Designing a minibinder against a grass dirigent protein

The target was a dirigent protein, or possibly one domain of it, from the grass family, Poaceae. Its site combined several strands with neighbouring loops, one of them rich in glycine. The binder was a 93-residue miniprotein with a strand and four helices. All structures and binding effects described here were computed, not measured.

Target sequence: MEGVRFGDTGVMDDMLTEGPTRASRHVGRAQGTYVTASLPRRDHEEGGGGPAMLLSMNLVLTDYGGSTMAVMGRNDVTEPVRELAVVGGTGRFRMATGYVLWKTNSWKGKSAVFELDP

Starting binder: SFNEDEPKDRIQDENEKQKKRYKRLIRKLLKEIEKKFGKDEKEVKEIKKLAEEVIEKADSMILRATVAYLQAMKDRSAKRILAYLKKLKKNNN

The two are predicted to dock like this:
Amino acid sequence: MEGVRFGDTGVMDDMLTEGPTRASRHVGRAQGTYVTASLPRRDHEEGGGGPAMLLSMNLVLTDYGGSTMAVMGRNDVTEPVRELAVVGGTGRFRMATGYVLWKTNSWKGKSAVFELDP
Amino acid sequence: SFNEDEPKDRIQDENEKQKKRYKRLIRKLLKEIEKKFGKDEKEVKEIKKLAEEVIEKADSMILRATVAYLQAMKDRSAKRILAYLKKLKKNNN
């Protein structure tokens, strides 16, 4: 049977922009995997409850000389903004913690706002 | 010659293959939804309209999530499918 099953993995290598449009400044790339980790609930009233994915990725940031931020979290594409955890990183982001607010613009553009703990 | 973009070319190809597969699955699911709920029903017509916009514009992650949702709901609720697509458009447009 064809389809997308619970546990199927997709991969991502997407441009990140500083802003909501495709014309916004390119700031790096998001590279990672997404795994369907929940199923739509039969009785959800809010109308969303779409499949949530576990998103695991590196944010490779141009301004930081190849340093990367390791990010993991739950992604429900029906939500306006998705909060993901910064769980570490490399180079300048070694041992980093914090959060990323992730959103999609114009169906395919990716933008992220992040804040690291002191 | 230096093929500076060989890995990017393959990623580009694999991304397009993924998108094509998900689009095909969505269209197959739309036919099942039409059969289950009736192609002339108002909700089904709107589902098709919104789903074609997703097929035309969305990235692979949104397409994949849409396949998963339609798979789960194709035999259960046209109303929920429509609500999903409306919310998807609202928050990814």

Each design added swaps to the baseline, the best binder so far, and was compared with it.

P7A/R10Y/R64Q was predicted to stabilize the complex and became the baseline. Binder Tyr10 paired its backbone with target Thr17 and lay against the Glu18–Pro20 loop, where arginine had made no steady contact. Binder Gln64 kept a hydrogen bond to the backbone of target Asp8 and added one to Thr36, while the new alanine only grazed the target. The pose also shifted, so no single swap could be credited.

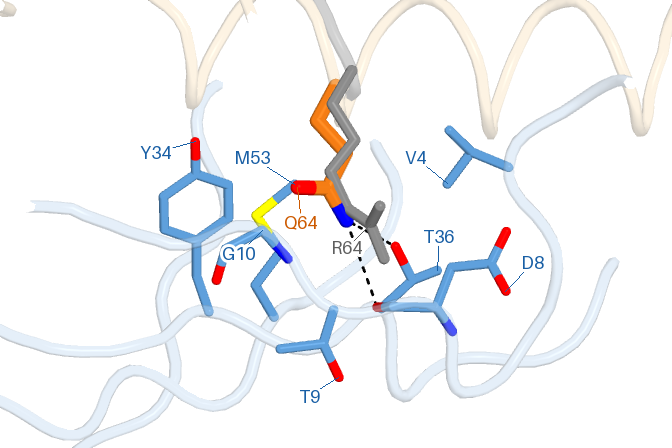
R64Q near target Asp8, Tyr34 and Thr36, with the old side chain gray, the new one orange and target residues blue. Here and below, any dashes link polar atoms that lie close in one sampled model; the text follows the consensus of the predictions, so the two can differ.

Q18P/Y69F left predicted stability about the same and was set aside. Binder Pro18 gave up glutamine's hydrogen bonds to target Val11 and Tyr34, while Phe69 still covered target Gly50 and Pro51. Neither those bonds nor the tyrosine hydroxyl seemed essential.

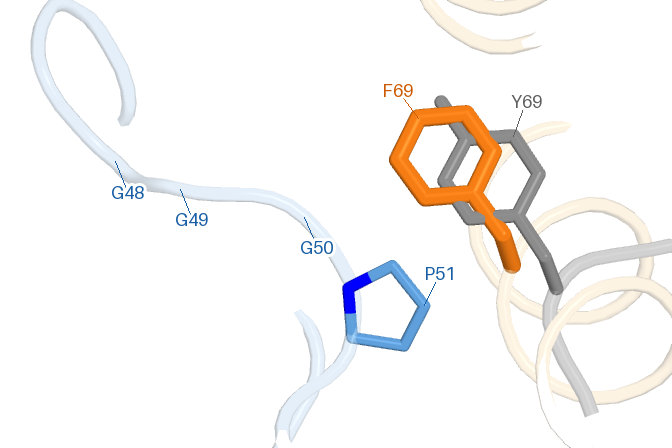
Y69F beside target Gly48, Gly49, Gly50 and Pro51.

Q12H/Q18L/A58G was predicted to destabilize the complex. Binder His12 kept its bonds to target Met15 and Thr17 but lost one to the Pro20 backbone. Binder Leu18 shed bonds that had just seemed dispensable, and Gly58 may have loosened its loop. The contacts identified no clear culprit.

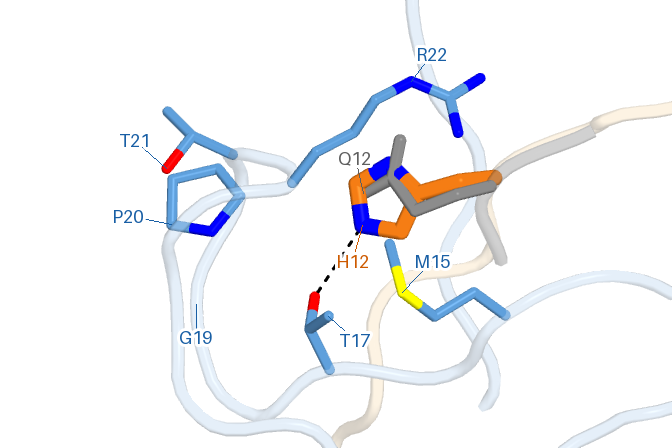
Q12H among target Met15, Thr17, Pro20 and Arg22.

With A65S/S77Q/Y84R, the predicted destabilization was large. No reliable binding arrangement emerged, so only the old contacts offered clues. Binder Ala65 had touched target Val77, and Tyr84 had rested on target Gly50 and Thr78. A flexible, charged arginine may have been a poor substitute for that flat ring.

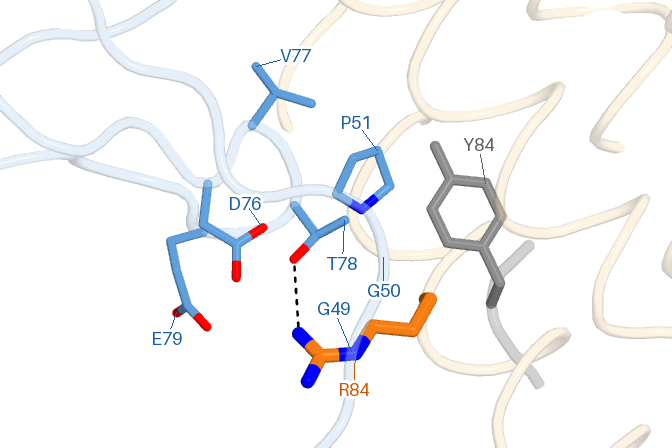
Y84R near target Gly50, Val77 and Thr78.

I11Q/Q71L/N91H was also predicted to destabilize the complex. Binder Ile11 had nestled against target Asp14, Leu16 and Trp102, whereas polar glutamine reached only Asp13. The pose moved, and binder Tyr10 lost its backbone pairing. Binder Leu71 remained peripheral and His91 kept asparagine's contacts, making position 11 the likeliest cause.

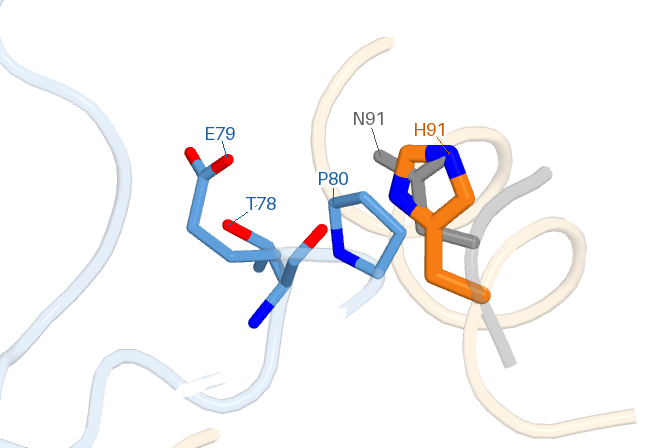
N91H beside target Thr78, Glu79 and Pro80.

For F2V/I11S/N92T, the prediction was a less stable complex. Binder Ser11 hydrogen-bonded to target Asp14 and Lys110 but left Leu16 and Trp102. Binder Thr92 lost asparagine's bonds to target Val77, Arg82, Thr104 and Trp107, and Val2 lacked the packing phenylalanine had provided. Any of these losses could have mattered.

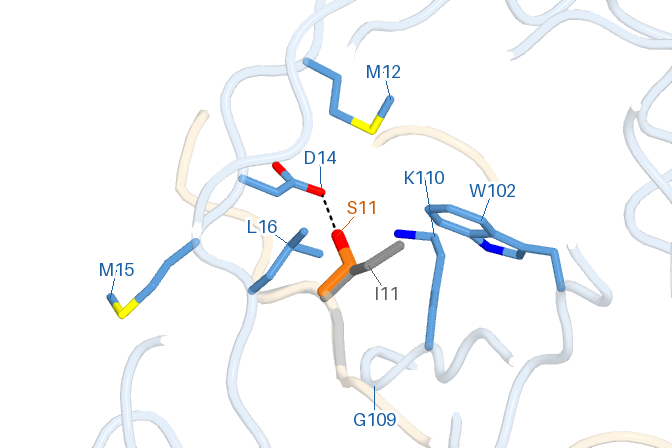
I11S near target Asp14, Leu16, Trp102 and Lys110.

E6R/Q64W/Q71L was predicted to destabilize the complex greatly, and it could not be placed reliably on the target. Binder positions 6 and 71 had contributed little contact, but Gln64 had fitted among target Val4, Tyr34, Thr36 and Met53. Tryptophan's rigid bulk may have overfilled that space.

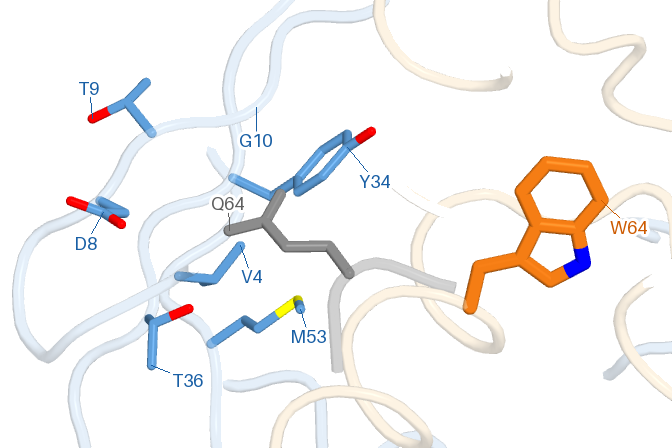
Q64W laid onto the earlier design's pose, among target Val4, Tyr34, Thr36 and Met53.

K87Y/N93L likewise brought a large predicted destabilization, with no dependable pose. Binder Lys87 had formed a salt bridge with target Glu79, which neutral tyrosine could not replace. Binder Asn93 had only brushed the target, so the lost charge was the more plausible explanation, though it was not tested alone.

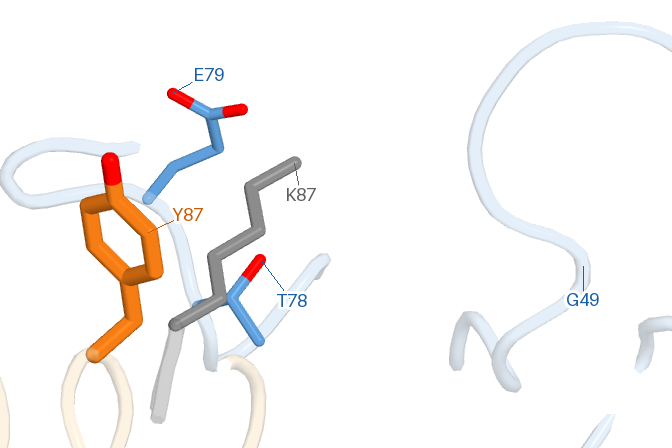
K87Y near target Gly49, Thr78 and Glu79.

Q64R/A68I was predicted to make the complex less stable. Restoring binder Arg64 removed the hydrogen bond to target Thr36, which binder Ile68 now touched instead. Farther away, binder Tyr10 lost its pairing with target Thr17. The larger side chains may have disturbed how helix and strand sat together.

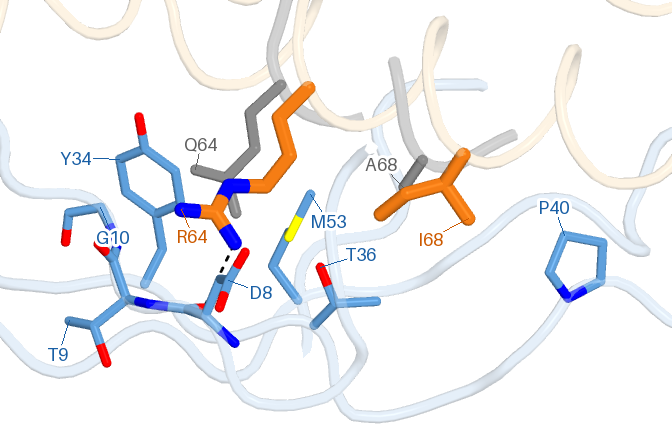
Q64R and A68I near target Asp8, Tyr34, Thr36 and Pro40.

F2M/D59L/M73I was predicted to destabilize the complex severely. None of the new side chains held a steady contact, whereas binder Phe2 had lain against target Val81, Leu101 and Lys103. The pose shifted and binder Tyr10 again came unpaired. Losing the ring, or placing leucine in a loop that had held aspartate, might have caused this.

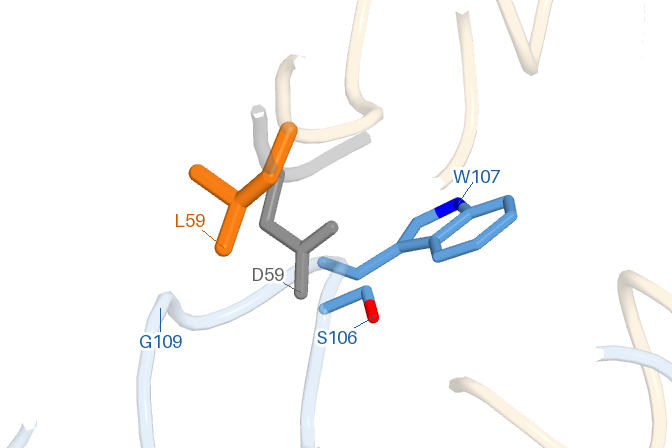
D59L near target Ser106, Trp107 and Gly109.

A large predicted destabilization also followed Q18L/K87H/L88I. Binder Leu18 lost its hydrogen bonds, and Ile88 no longer reached target Val77. Binder His87 bonded to the backbone of target Thr78 but gave up the Glu79 salt bridge. Together with the earlier tyrosine, this suggested that position 87 needed a positive charge.

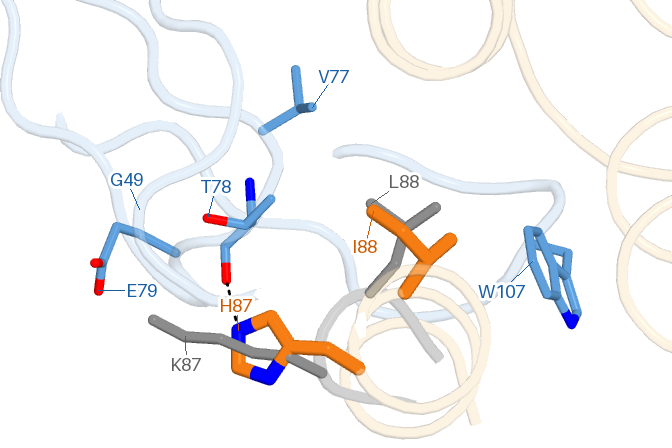
L88I and K87H beside target Val77, Thr78, Glu79 and Trp107.

Q12Y/E14Y/E53V was predicted to destabilize the complex. Binder Tyr12 lost the hydrogen bond to target Thr17, and Tyr14 gave up salt bridges to target Arg22 and Arg29, though it hydrogen-bonded to Arg22. Binder Val53 still touched target Trp107. Bulky rings seemed less suited to this polar patch.

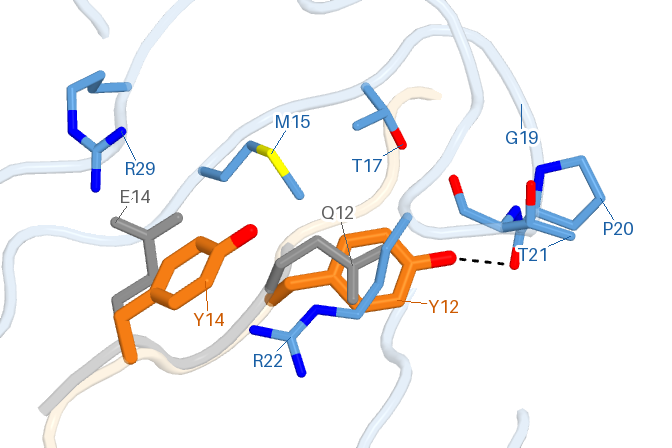
Q12Y and E14Y near target Met15, Thr17, Arg22 and Arg29.

D9Y/S60T was predicted to stabilize the complex and became the new baseline. Binder Asp9 had only skimmed the surface, but tyrosine settled against target Val27 and Leu61, nonpolar residues better matched to a ring than to a charge. Binder Phe2 also found target Tyr64, Phe93 and Leu116. Binder Thr60, like serine, hardly met the target, so the tyrosine was the probable contributor.

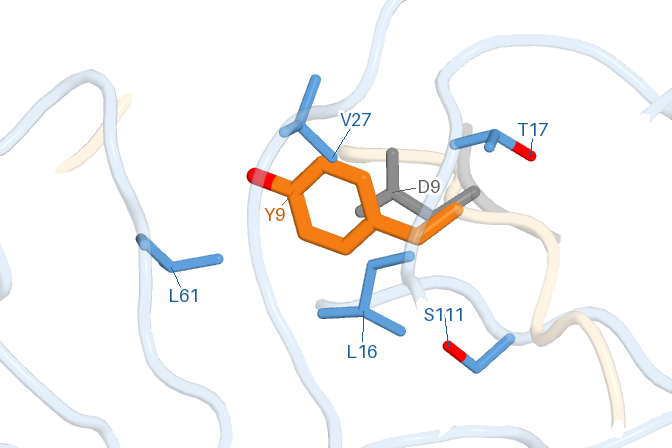
D9Y beside target Leu16, Val27 and Leu61.

A7P/E14Q/R76Q made little difference to predicted stability and was not kept. Binder Gln14 traded its salt bridges for hydrogen bonds to target Met15 and Arg29. Binder Pro7 gained contact with target Ser111, while Gln76 withdrew from target Arg41 and Arg42. Gains and losses may have cancelled.

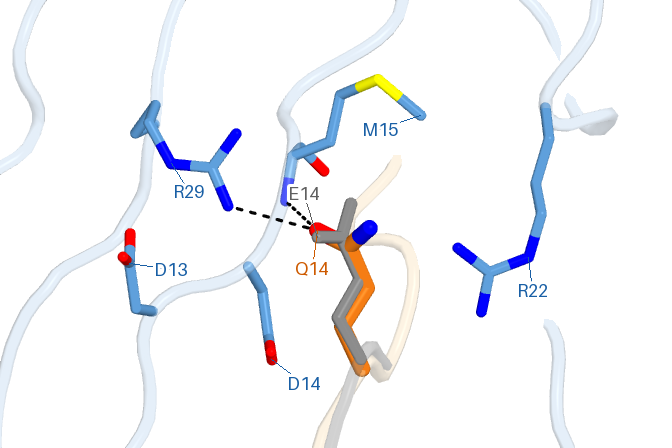
E14Q near target Met15, Arg22 and Arg29.

E6I/I11M/A68R was predicted to be roughly neutral and was dropped too. Binder Met11 preserved the contacts with target Leu16 and Trp102, consistent with a need for nonpolar bulk, and Ile6 stayed peripheral. Binder Arg68 bonded to the backbones of target Val4 and Ser38, but Gln64 lost backbone bonds. New contacts thus brought no net benefit.

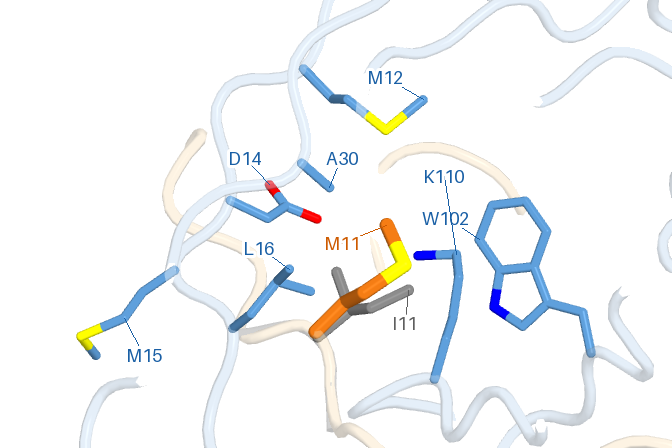
I11M among target Leu16, Ala30, Trp102 and Lys110.

After A7P/Q12H/Y69F, predicted stability was essentially unchanged, and the baseline stood. Binder Pro7 made no lasting contact, but His12 still bonded to target Met15 and Thr17, and Phe69 still lay on target Gly50 and Pro51. Histidine therefore seemed tolerable, and unlikely to explain the earlier loss alone.

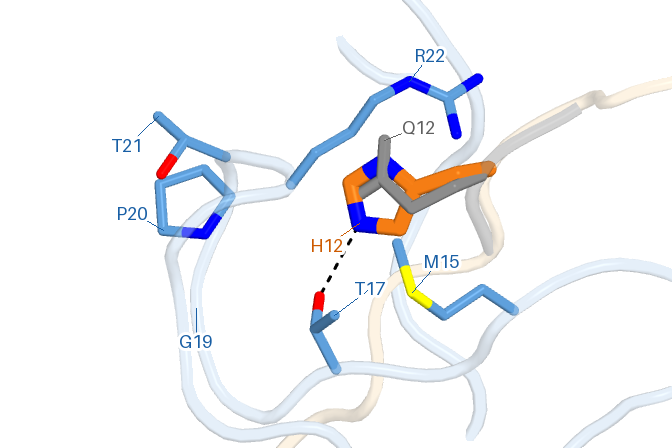
Q12H beside target Met15, Thr17, Thr21 and Arg22.

F2L/A58V/Y69F was predicted to destabilize the complex. In a shifted pose, binder Leu2 left target Tyr64, Phe93 and Leu116, and Phe69 kept only target Pro51. Binder Val54, Lys57 and the new Val58 all came away from target Trp107. Since Y69F had been tolerated before, the other swaps were more suspect.

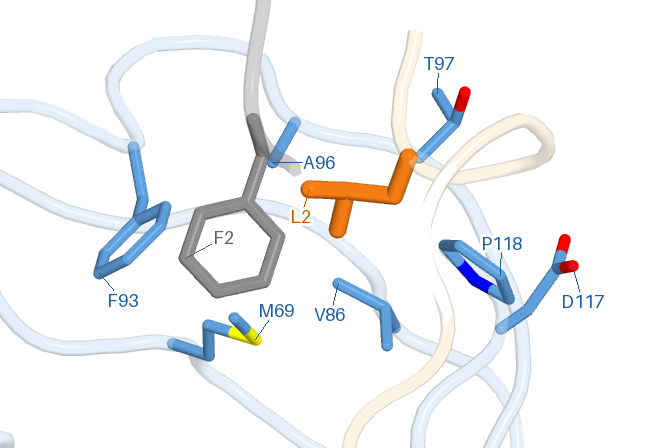
F2L near target Met69, Phe93 and Thr97, with the old binder laid onto the new pose.

E14Q/E16P/A65S was predicted to stabilize the complex and was carried forward. Binder Gln14 again bonded to target Met15 and Arg29, while Ser65 made only light contact. Binder Pro16 had no steady target partner, but proline can favor the start of a helix and may have steadied this one. The contacts alone did not explain the gain.

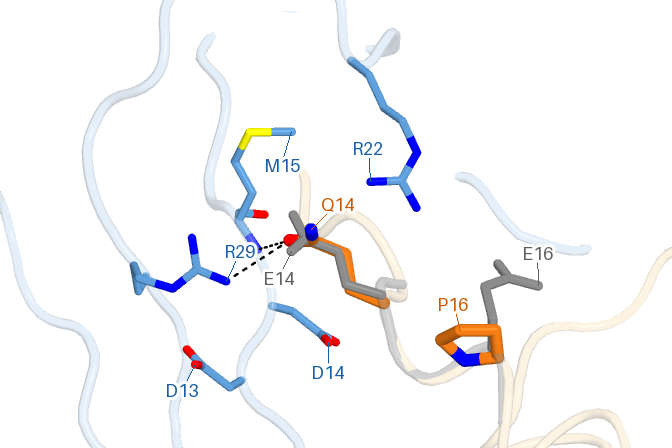
E14Q and E16P near target Asp14, Met15, Arg22 and Arg29.

That design was the best overall, carrying P7A/D9Y/R10Y/E14Q/E16P/S60T/R64Q/A65S. Its complex was predicted to be far more stable than the starting one, with a confidently modelled interface.

Final binder: SFNEDEAKYYIQDQNPKQKKRYKRLIRKLLKEIEKKFGKDEKEVKEIKKLAEEVIEKADTMILQSTVAYLQAMKDRSAKRILAYLKKLKKNNN

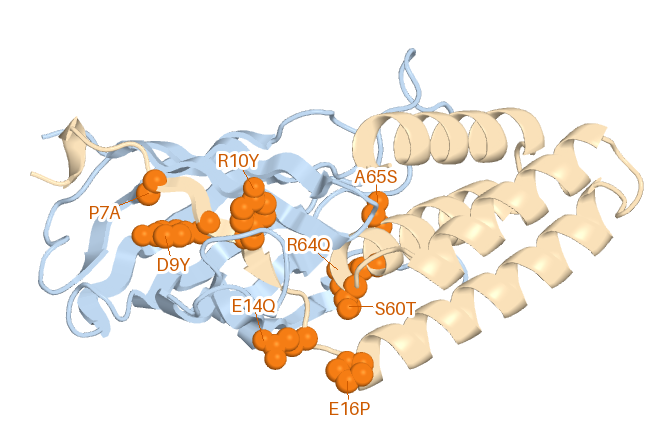
The whole final complex, with the target pale blue, the binder pale orange and side chains that differ from the start as orange spheres.

Because swaps came in groups, the lessons for each position remained inferences. The predictions favored a binder strand that paired with the target backbone at Met15, Thr17, Lys110, Ala112 and Phe114. Along it, they favored aromatic rings at binder positions 9 and 10, nonpolar bulk at 11 against target Leu16 and Trp102, and modest hydrogen-bonding side chains at 12 and 14. Every design that replaced the nearby binder Phe2 fared worse.

On the helices, the predictions favored binder Gln64 beside target Thr36, rings at binder positions 69 and 84 against the glycine-rich loop, Lys87 opposite target Glu79, and Asn92 for its hydrogen bonds. Binder Met61, Ile62 and Leu88 supplied nonpolar contact around target Val77, the latter two also against Trp107. The changes to avoid were polar residues at binder position 11, large side chains at 64, loss of the charge at 87, and anything that pulled the strand from its backbone partners.